# Substitutions in an antibody Fv directed at a family I36 peptidase inhibitor

The target is a peptidase inhibitor of family I36 from Kibdelosporangium.

Target sequence: MRRTAIKIASTFAVAGAMTAALQAPAAASQLPSGLNFWSGVLTGLSQNYAEVPAGCTQIPFGARSLSNQTPTDILLYQTGDCSGFAWTFPATELRNFNFDGKSFKAA

Starting Fv, numbered sequentially along its heavy and light chains: VH: EVQLQESGPGLAKPSQTLSLTCSVTGSSDTNYLLNWIRKFPGNKLEYMGYITSRGSTYYNPSLKSQISITRDTSKNHYYLQLNSVTTEDTATYYCARENLRDPGEDVWGTGTTVTVSS VL: DIVLTQSPASLPVSLGQRATISCRASKSVSFGIYSLMHWYQQKPGQPPKPLIYLASNLASGVPARFSGSGSGTDFTLNIHPVEEEDAATYYCQHQFQRPFTFGGGTKLEIK

Predicted structure:
């Protein structure tokens, strides 16, 4: 599924923080740039990658949603080592899923 | 300043393959989508597909057996190929570059009109 | 496919007045706080130009008299005050799921 490519201006407070919190931000109407994972549906723990890393990357939690605002399709795995079945999440994709995503790599 | 210009044959016959080129100038960013959109007589728009700066493609399922989008990064050219055209493929074809880092920065070409007739 | 229904198809409006254009989606195009609905402006002889992205954000260079609102299935583009240069056809587009689709357009005319 293609999503509009959006660069969120400067702040990742909605997605980026274990910090405080909080405070979800004035930027709530914009998608964060890059590849983003959340432990809930756009909530909870979050992890951002400005570009898709080379090789297999572990997500530091079980991801339940993602936003792929990069030009690179990714393969998402339930394992921590990019083994087993992969789900493809194309460029622009914004989705939740019913499994824990624990590792990913460029498709 | 990014600029896009489509070029194509103007006329095509049914059953032929339509080949269009999008020439892009002024771009240095590697975080983009290059989209193809067409506008039919009667002003309806149809999203056809994209190719990313990393070479990933997406095609509208209605066109999946006909369409191919490719690129030549050394020339900064993008190509649309549409096989087995019919008169229903008569349209103005646009390419549009979408910047993944700067939303609201989409740039469209001026369009090229293709008429498919016997 | 998600169908986008724009109304009205043609909208005559006097200079200085408010123009309101509606786009209704056949199913929700929202995910969380984001609505994946966009607006384009196309003047005769020109390509479409981005106007509003993610329902309510102004595209680069778009004057503040344009605004977008809505979520779920119901979206609105407002122009206030309407100026001569706003005579154009306006399209909504969703990118919530594939295939991405456009509304049928609304032609704004200065009367």
């Amino acid at each position: 599924m293609r999503r509009t490519a959006i660069k969120i201006a400067s702040t990742f407070a909605v997605a980026g923080a274990m910090t405080a919190a909080l405070q979800a931000p004035a930027a709530a109407s914009q998608l964060p740039s890059g590849l983003n994972f959340w432990s809930g549906v756009l909530t909870g723990l979050s992890q951002n990658y400005a570009e898709v890393p080379a090789g297999c990357t572990q997500i530091p939690f079980g991801a339940r949603s993602l936003s792929n605002q990069t030009p690179t399709d990714i393969l998402l795995y339930q394992t921590g080592d990019c083994s087993g079945f992969a789900w493809t999440f194309p460029a622009t994709e914004l989705r939740n899923f019913n499994f824990d995503g624990k590792s990913f790599k460029a498709a | 300043e990014v600029q896009l210009q489509e070029s194509g044959p103007g006329l095509a016959k049914p059953s032929q393959t339509l080949s269009l080129t999008c020439s892009v100038t002024g771009s240095s960013d590697t975080n983009y989508l290059l989209n193809w959109i067409r506008k039919f007589p009667g002003n309806k728009l149809e999203y056809m597909g994209y190719i990313t700066s990393r070479g990933s493609t997406y095609y509208n399922p209605s066109l999946k057996s006909q369409i191919s989008i490719t690129r030549d990064t050394s020339k900064n050219h993008y190509y649309l190929q549409l096989n087995s055209v019919t008169t229903e493929d008569t349209a103005t074809y646009y390419c549009a570059r979408e910047n993944l880092r700067d939303p609201g920065e989409d740039v469209w070409g001026t369009g090229t009109t293709v008429t498919v007739s016997s | 496919d998600i169908v986008l229904t724009q109304s009205p198809a043609s909208l005559p409006v006097s200079l200085g007045q408010r123009a309101t254009i509606s786009c209704r989606a056949s199913k929700s195009v929202s995910f969380g706080i984001y609505s994946l609905m966009h607006w384009y402006q196309q003047k005769p002889g020109q390509p479409p130009k981005p106007l509003i992205y993610l329902a309510s954000n102004l595209a680069s260079g778009v004057p503040a008299r344009f605004s977008g609102s809505g979520s779920g299935t119901d979206f609105t583009l407002n122009i206030h005050p309407v100026e001569e240069e706003d005579a154009a056809t306006y399209y909504c587009q969703h990118q919530f799921q594939r295939p991405f689709t456009f509304g049928g357009g609304t032609k704004l005319e200065i009367k």

Every structure and effect described here is computed rather than measured.

## 1. Heavy p.Pro103Thr

Following heavy p.Pro103Thr in CDR-H3, the complex shows greatly impaired predicted binding. The proline has no stable target contact, yet the threonine candidate cannot be placed reliably, so contacts leave the loss unexplained. The starting Fv remains the parent sequence.

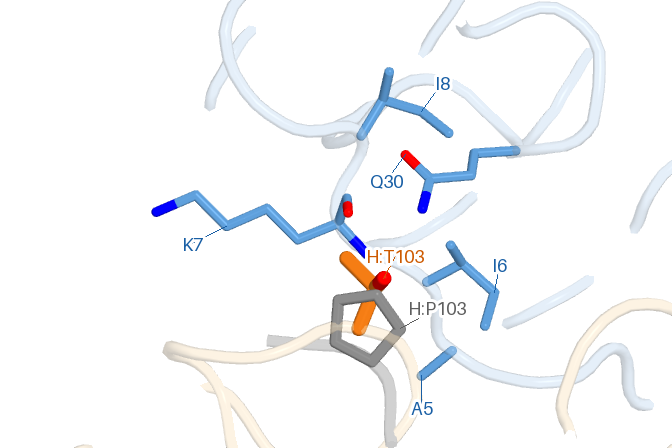
Heavy p.Pro103Thr overlaid on the parent pose, with the old side chain gray, the new one orange, and target residues, including Ala5, Ile6 and Gln30, blue. Only one of the repeated predictions is pictured each time, with dashes for its possible hydrogen bonds; some don't hold up in repeat predictions, and the text doesn't count them.

## 2. Heavy p.Asn31Phe

Predicted binding, given heavy p.Asn31Phe in CDR-H1, rises. Asparagine only grazes target Pro71, whereas phenylalanine rests against target Glu51, Thr70 and Pro71, probably because its broad ring covers this loop surface better. The pose shifts, and heavy Ser56 gains a hydrogen bond to target Asp73. The substitution is carried forward.

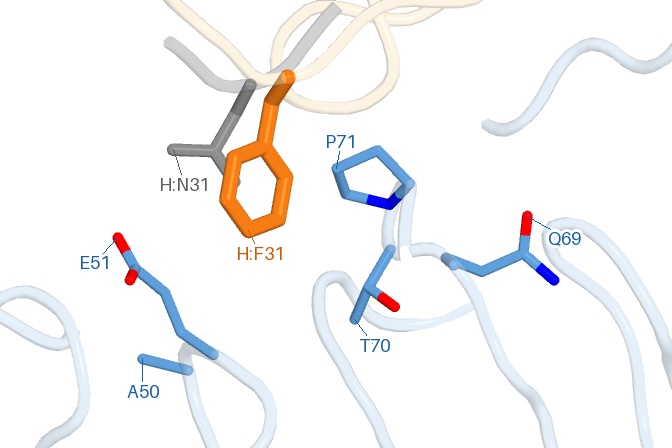
Heavy p.Asn31Phe with target Glu51, Thr70 and Pro71.

## 3. Light p.Leu36Trp

The light p.Leu36Trp candidate's affinity is estimated to be far below that of the parent sequence. This CDR-L1 leucine just reaches target Leu94, and tryptophan yields no dependable binding geometry, perhaps because the indole is too bulky. Leucine stays.

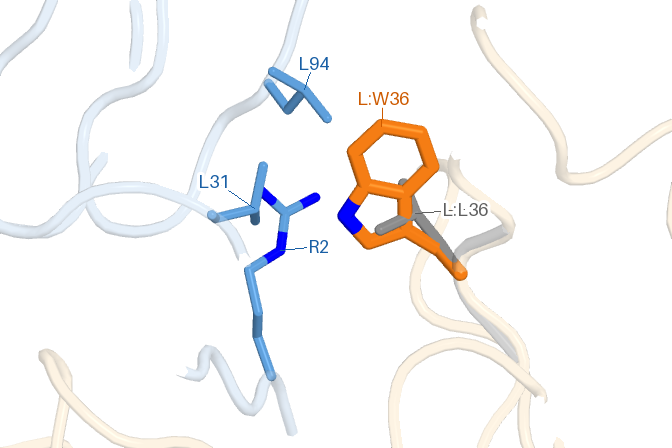
Light p.Leu36Trp overlaid on the parent pose, with target Arg2, Leu31 and Leu94.

## 4. Heavy p.Glu105Lys

Modeling suggests that heavy p.Glu105Lys in CDR-H3 greatly loosens binding. Glutamate has no persistent target contact, and with lysine the Fv's placement becomes uncertain. Charge reversal might disturb the loop, but no contact shows this. The candidate is dropped.

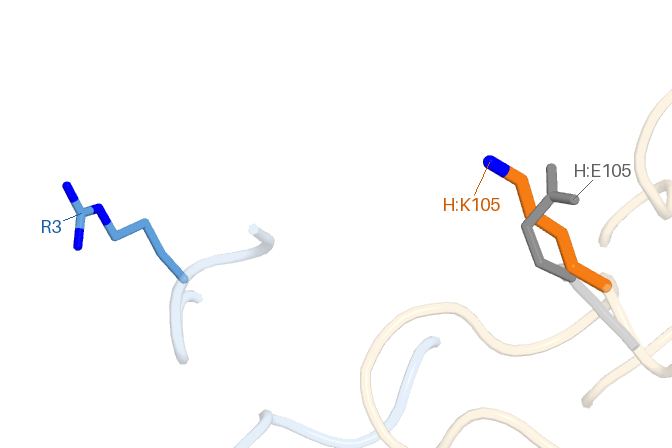
Heavy p.Glu105Lys with target Arg3.

## 5. Heavy p.Glu105Phe

Following heavy p.Glu105Phe, the complex shows impaired predicted binding. Neither side chain engages the target consistently, so the effect appears indirect. In a shifted pose, heavy Leu33 meets target Ala91, while heavy Tyr50 and Glu98 hydrogen-bond to target Asp73 and Thr92, respectively. However, heavy Phe31 leaves target Thr70, heavy Arg54 leaves target Pro71, and heavy Ser56 loses its hydrogen bond. Glutamate is retained.

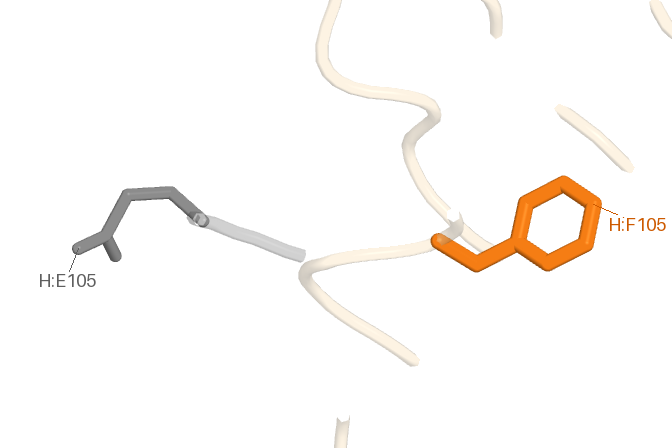
Heavy p.Glu105Phe, with the parent overlaid on the new pose and no target residue close enough to draw.

## 6. Heavy p.Pro103Asp

Predicted binding, given heavy p.Pro103Asp, drops sharply. Proline has no lasting contact to lose, and the aspartate candidate has no trustworthy pose, so the cause is unclear. A polar side chain may be unwelcome here. The parent sequence stands.

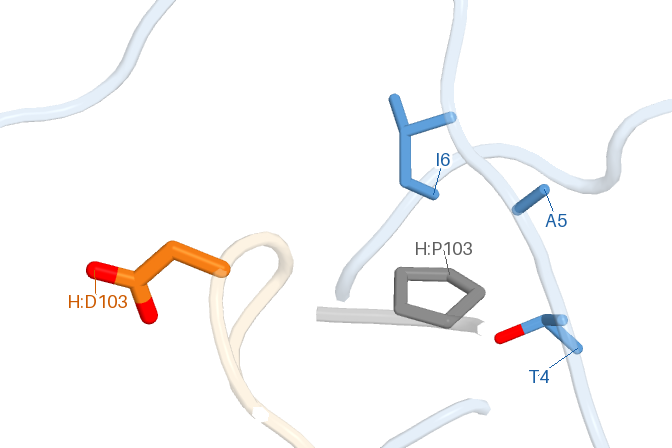
Heavy p.Pro103Asp overlaid on the parent pose, with target Thr4, Ala5 and Ile6.

## 7. Light p.Gly32Ile

The light p.Gly32Ile candidate's affinity is estimated to be close to that of the parent sequence. The CDR-L1 glycine brushes target Leu42, while isoleucine lies against target Val41 and Leu42 in an altered pose. Lost backbone freedom may offset the added hydrophobic contact. Glycine is kept.

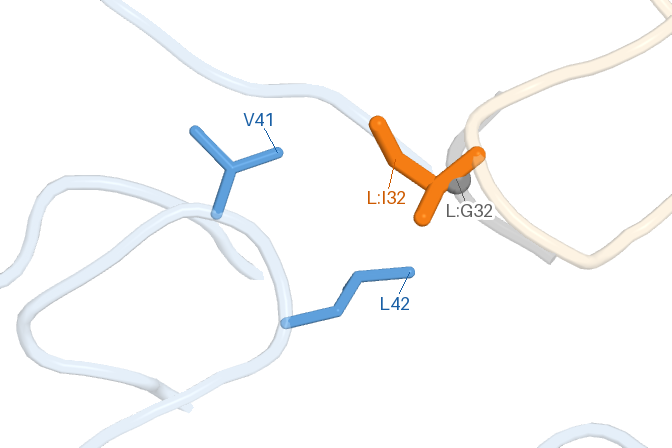
Light p.Gly32Ile with target Val41 and Leu42.

## 8. Heavy p.Arg54Leu

Modeling suggests that heavy p.Arg54Leu in CDR-H2 loosens binding severely. Arginine leans on target Pro71, whereas leucine gives no reliable arrangement of the complex. Hydrophobicity apparently cannot replace arginine's reach or charge, and the substitution is discarded.

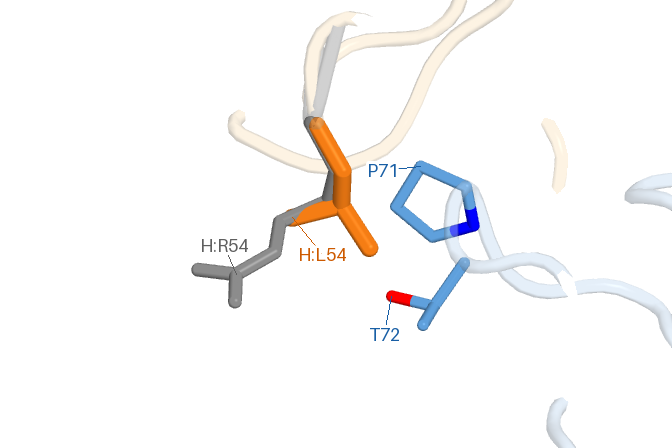
Heavy p.Arg54Leu overlaid on the parent pose, with target Pro71 and Thr72.

## 9. Light p.Phe100Leu

Following light p.Phe100Leu in CDR-L3, the complex shows weaker predicted binding. Phenylalanine skims target Thr92, and leucine instead skims target Met1. Such marginal contacts do not explain the decline. Phenylalanine remains.

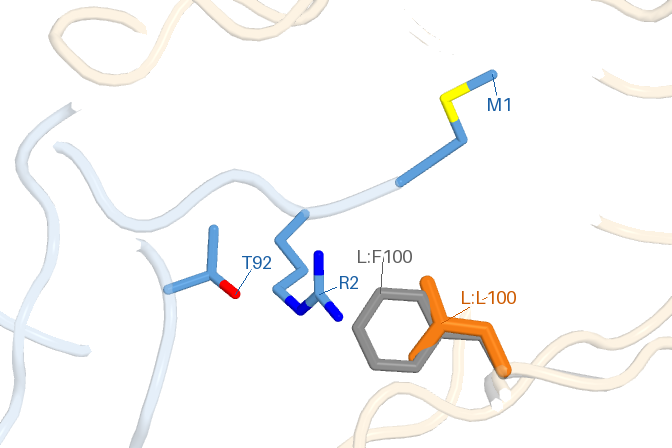
Light p.Phe100Leu with target Met1, Arg2 and Thr92.

## 10. Heavy p.Pro103Leu

Predicted binding, given heavy p.Pro103Leu, rises. Unlike proline, leucine settles against target Leu31 and forms a backbone hydrogen bond to target Gln30. Since threonine and aspartate also remove the proline ring, the gain probably depends on the larger nonpolar side chain.

As the pose shifts, heavy Leu100 reaches target Gln69, light Tyr34 meets target Pro32, and light Leu36 meets target Leu31. Light Tyr34 gives up its packing and hydrogen bond with target Gln30, and heavy Ser56 releases target Asp73. This candidate becomes the parent sequence.

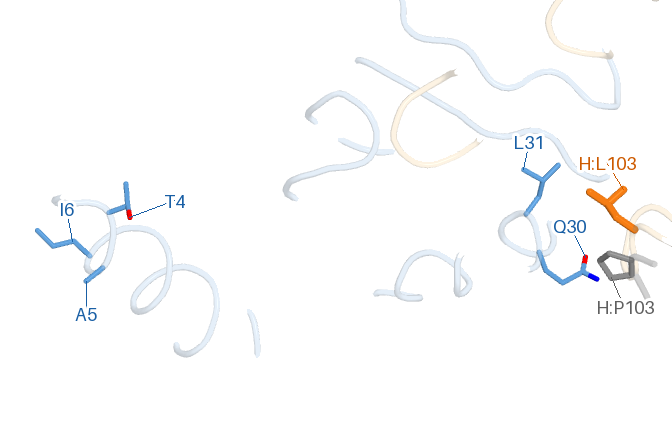
Heavy p.Pro103Leu with target Ile6, Gln30 and Leu31.

## 11. Light p.Phe31Tyr

The light p.Phe31Tyr candidate's affinity is estimated to be much lower than that of the parent sequence. The CDR-L1 phenylalanine contacts target Val41, Leu42, Leu94, Arg95 and Asn96. Tyrosine adds a hydrogen bond to target Arg95 but loses Val41 and Leu42, suggesting that its hydroxyl suits that nonpolar patch poorly. The shifted pose restores the heavy Ser56 hydrogen bond but breaks that of heavy Leu103. Phenylalanine is kept.

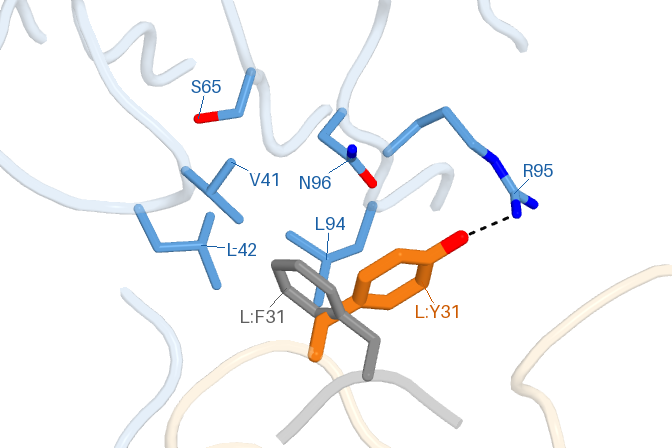
Light p.Phe31Tyr with target Val41, Leu42, Leu94, Arg95 and Asn96.

## 12. Light p.Tyr34Val

The modeled complex suggests that light p.Tyr34Val in CDR-L1 greatly loosens binding. Tyrosine spans target Leu31, Pro32, Leu42 and Leu94, whereas valine, presumably too short, keeps only Leu42. The pose moves, and although heavy Ser56 regains its hydrogen bond, heavy Leu103 loses its own and light Leu36 leaves target Leu31. Tyrosine stays.

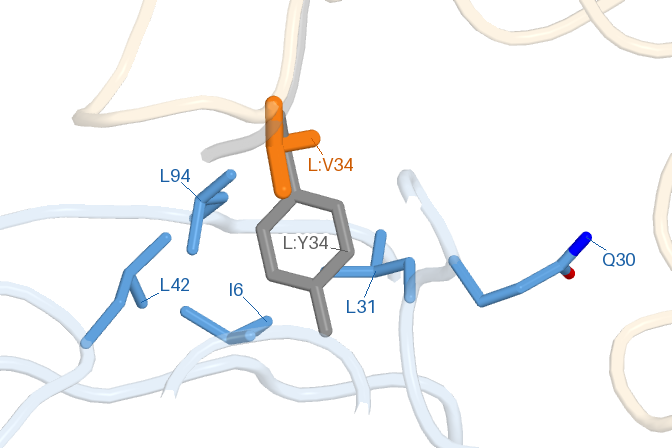
Light p.Tyr34Val with target Leu31, Leu42 and Leu94, the parent overlaid on the new pose.

## 13. Heavy p.Phe31Val

Following heavy p.Phe31Val, the complex shows severely impaired predicted binding. Phenylalanine covers target Glu51, Thr70 and Pro71, while the valine candidate cannot be positioned with confidence. Together with the asparagine result, this suggests a need for a large ring rather than mere hydrophobicity. The parent sequence is unchanged.

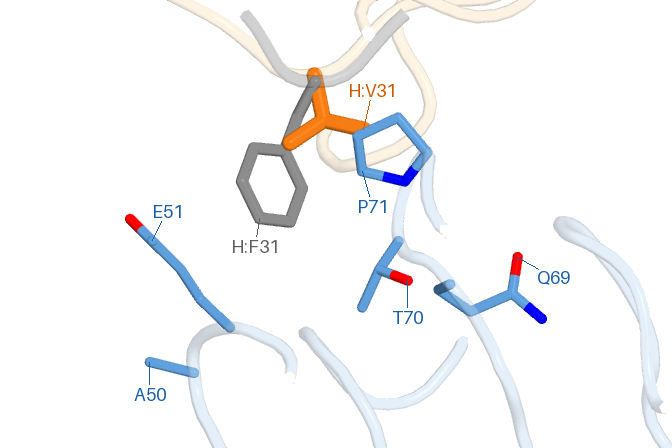
Heavy p.Phe31Val overlaid on the parent pose, with target Glu51, Thr70 and Pro71.

## 14. Heavy p.Arg54Thr

Predicted binding, given heavy p.Arg54Thr, drops steeply. Arginine's contact with target Pro71 disappears, and threonine finds no regular partner in the shifted pose. Like leucine, it is shorter and uncharged, and either property could be responsible. Arginine is retained.

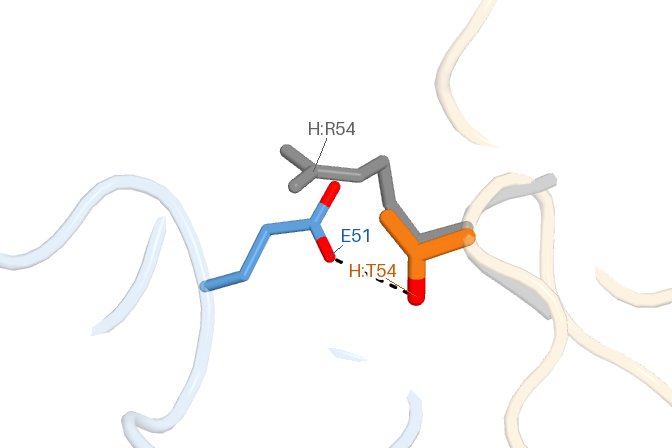
Heavy p.Arg54Thr with target Glu51, the parent overlaid on the new pose.

## 15. Light p.Phe31Met

The light p.Phe31Met candidate's affinity is estimated to be far lower than that of the parent sequence. Phenylalanine bridges the target's Val41–Leu42 loop and Leu94–Asn96 strand, whereas methionine leaves the pose unresolved. A flexible chain seems a poor replacement for a flat ring, and the candidate is set aside.

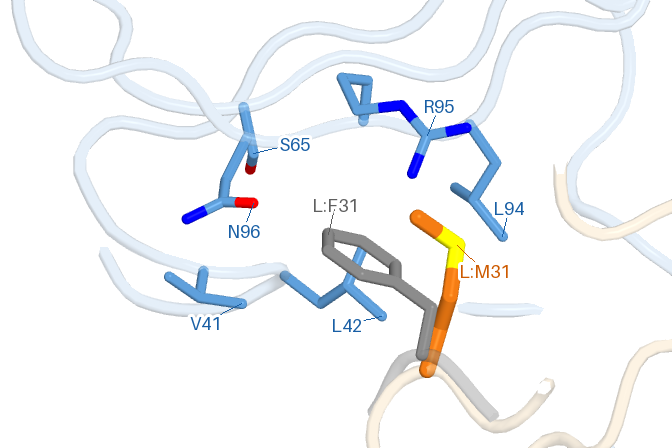
Light p.Phe31Met overlaid on the parent pose, with target Val41, Leu42 and Leu94.

## 16. Heavy p.Glu98Thr

The modeled complex suggests that heavy p.Glu98Thr in CDR-H3 tightens binding. Neither residue maintains a target contact. Elsewhere, heavy Ser56 recovers its hydrogen bond to target Asp73, and light Phe100 presses against target Thr92. Light Arg98 loses hydrogen bonds to target Thr92 and the Ala91 backbone, and a salt bridge with target Glu93. This mixed exchange does not clearly explain the gain, which is probably indirect. The substitution is adopted.

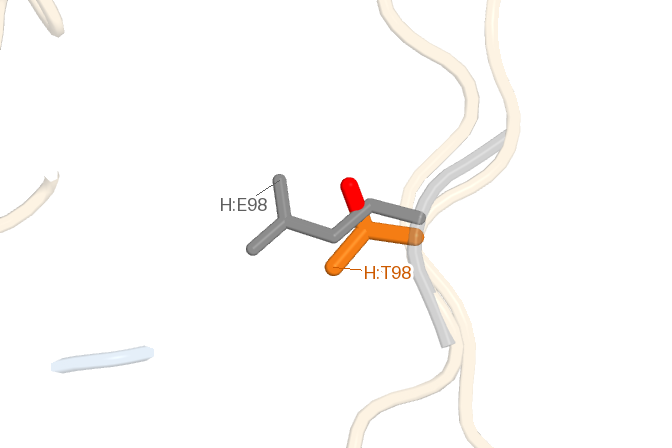
Heavy p.Glu98Thr, with no target residue close enough to draw.

## The resulting Fv and the target's preferences

The best design combines heavy p.Asn31Phe, p.Pro103Leu and p.Glu98Thr. Its interface is modeled confidently, and its predicted binding far exceeds that of the starting Fv.

Final sequence: VH: EVQLQESGPGLAKPSQTLSLTCSVTGSSDTFYLLNWIRKFPGNKLEYMGYITSRGSTYYNPSLKSQISITRDTSKNHYYLQLNSVTTEDTATYYCARTNLRDLGEDVWGTGTTVTVSS VL: DIVLTQSPASLPVSLGQRATISCRASKSVSFGIYSLMHWYQQKPGQPPKPLIYLASNLASGVPARFSGSGSGTDFTLNIHPVEEEDAATYYCQHQFQRPFTFGGGTKLEIK

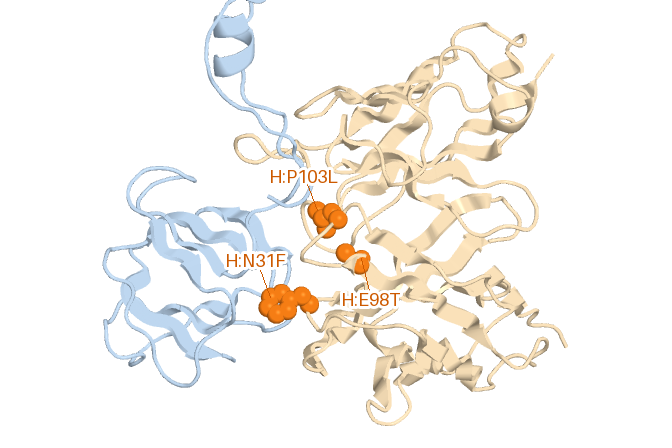
The final complex, with the target pale blue, the Fv pale orange, and side chains that differ from the start as orange spheres.

On the light chain, the predictions favor aromatic rings over the target's hydrophobic Leu42 and Leu94: phenylalanine at position 31, rather than tyrosine or methionine, and tyrosine at 34, rather than valine. On the heavy chain, they favor a large ring at position 31 and a long, charged arginine at 54, both against target Pro71, with heavy Thr52, Ser56 and Leu100 engaging the same loop. Heavy position 103 does best with nonpolar leucine against target Leu31. Away from direct contact, threonine is preferred at heavy 98 and glutamate at heavy 105.

The predictions disfavor shrinking these aromatic residues or light Phe100, shortening heavy Arg54, placing small polar residues at heavy 103, and enlarging light Leu36 to tryptophan. Overall, they favor preserving broad packing over adding a hydrogen bond at its expense.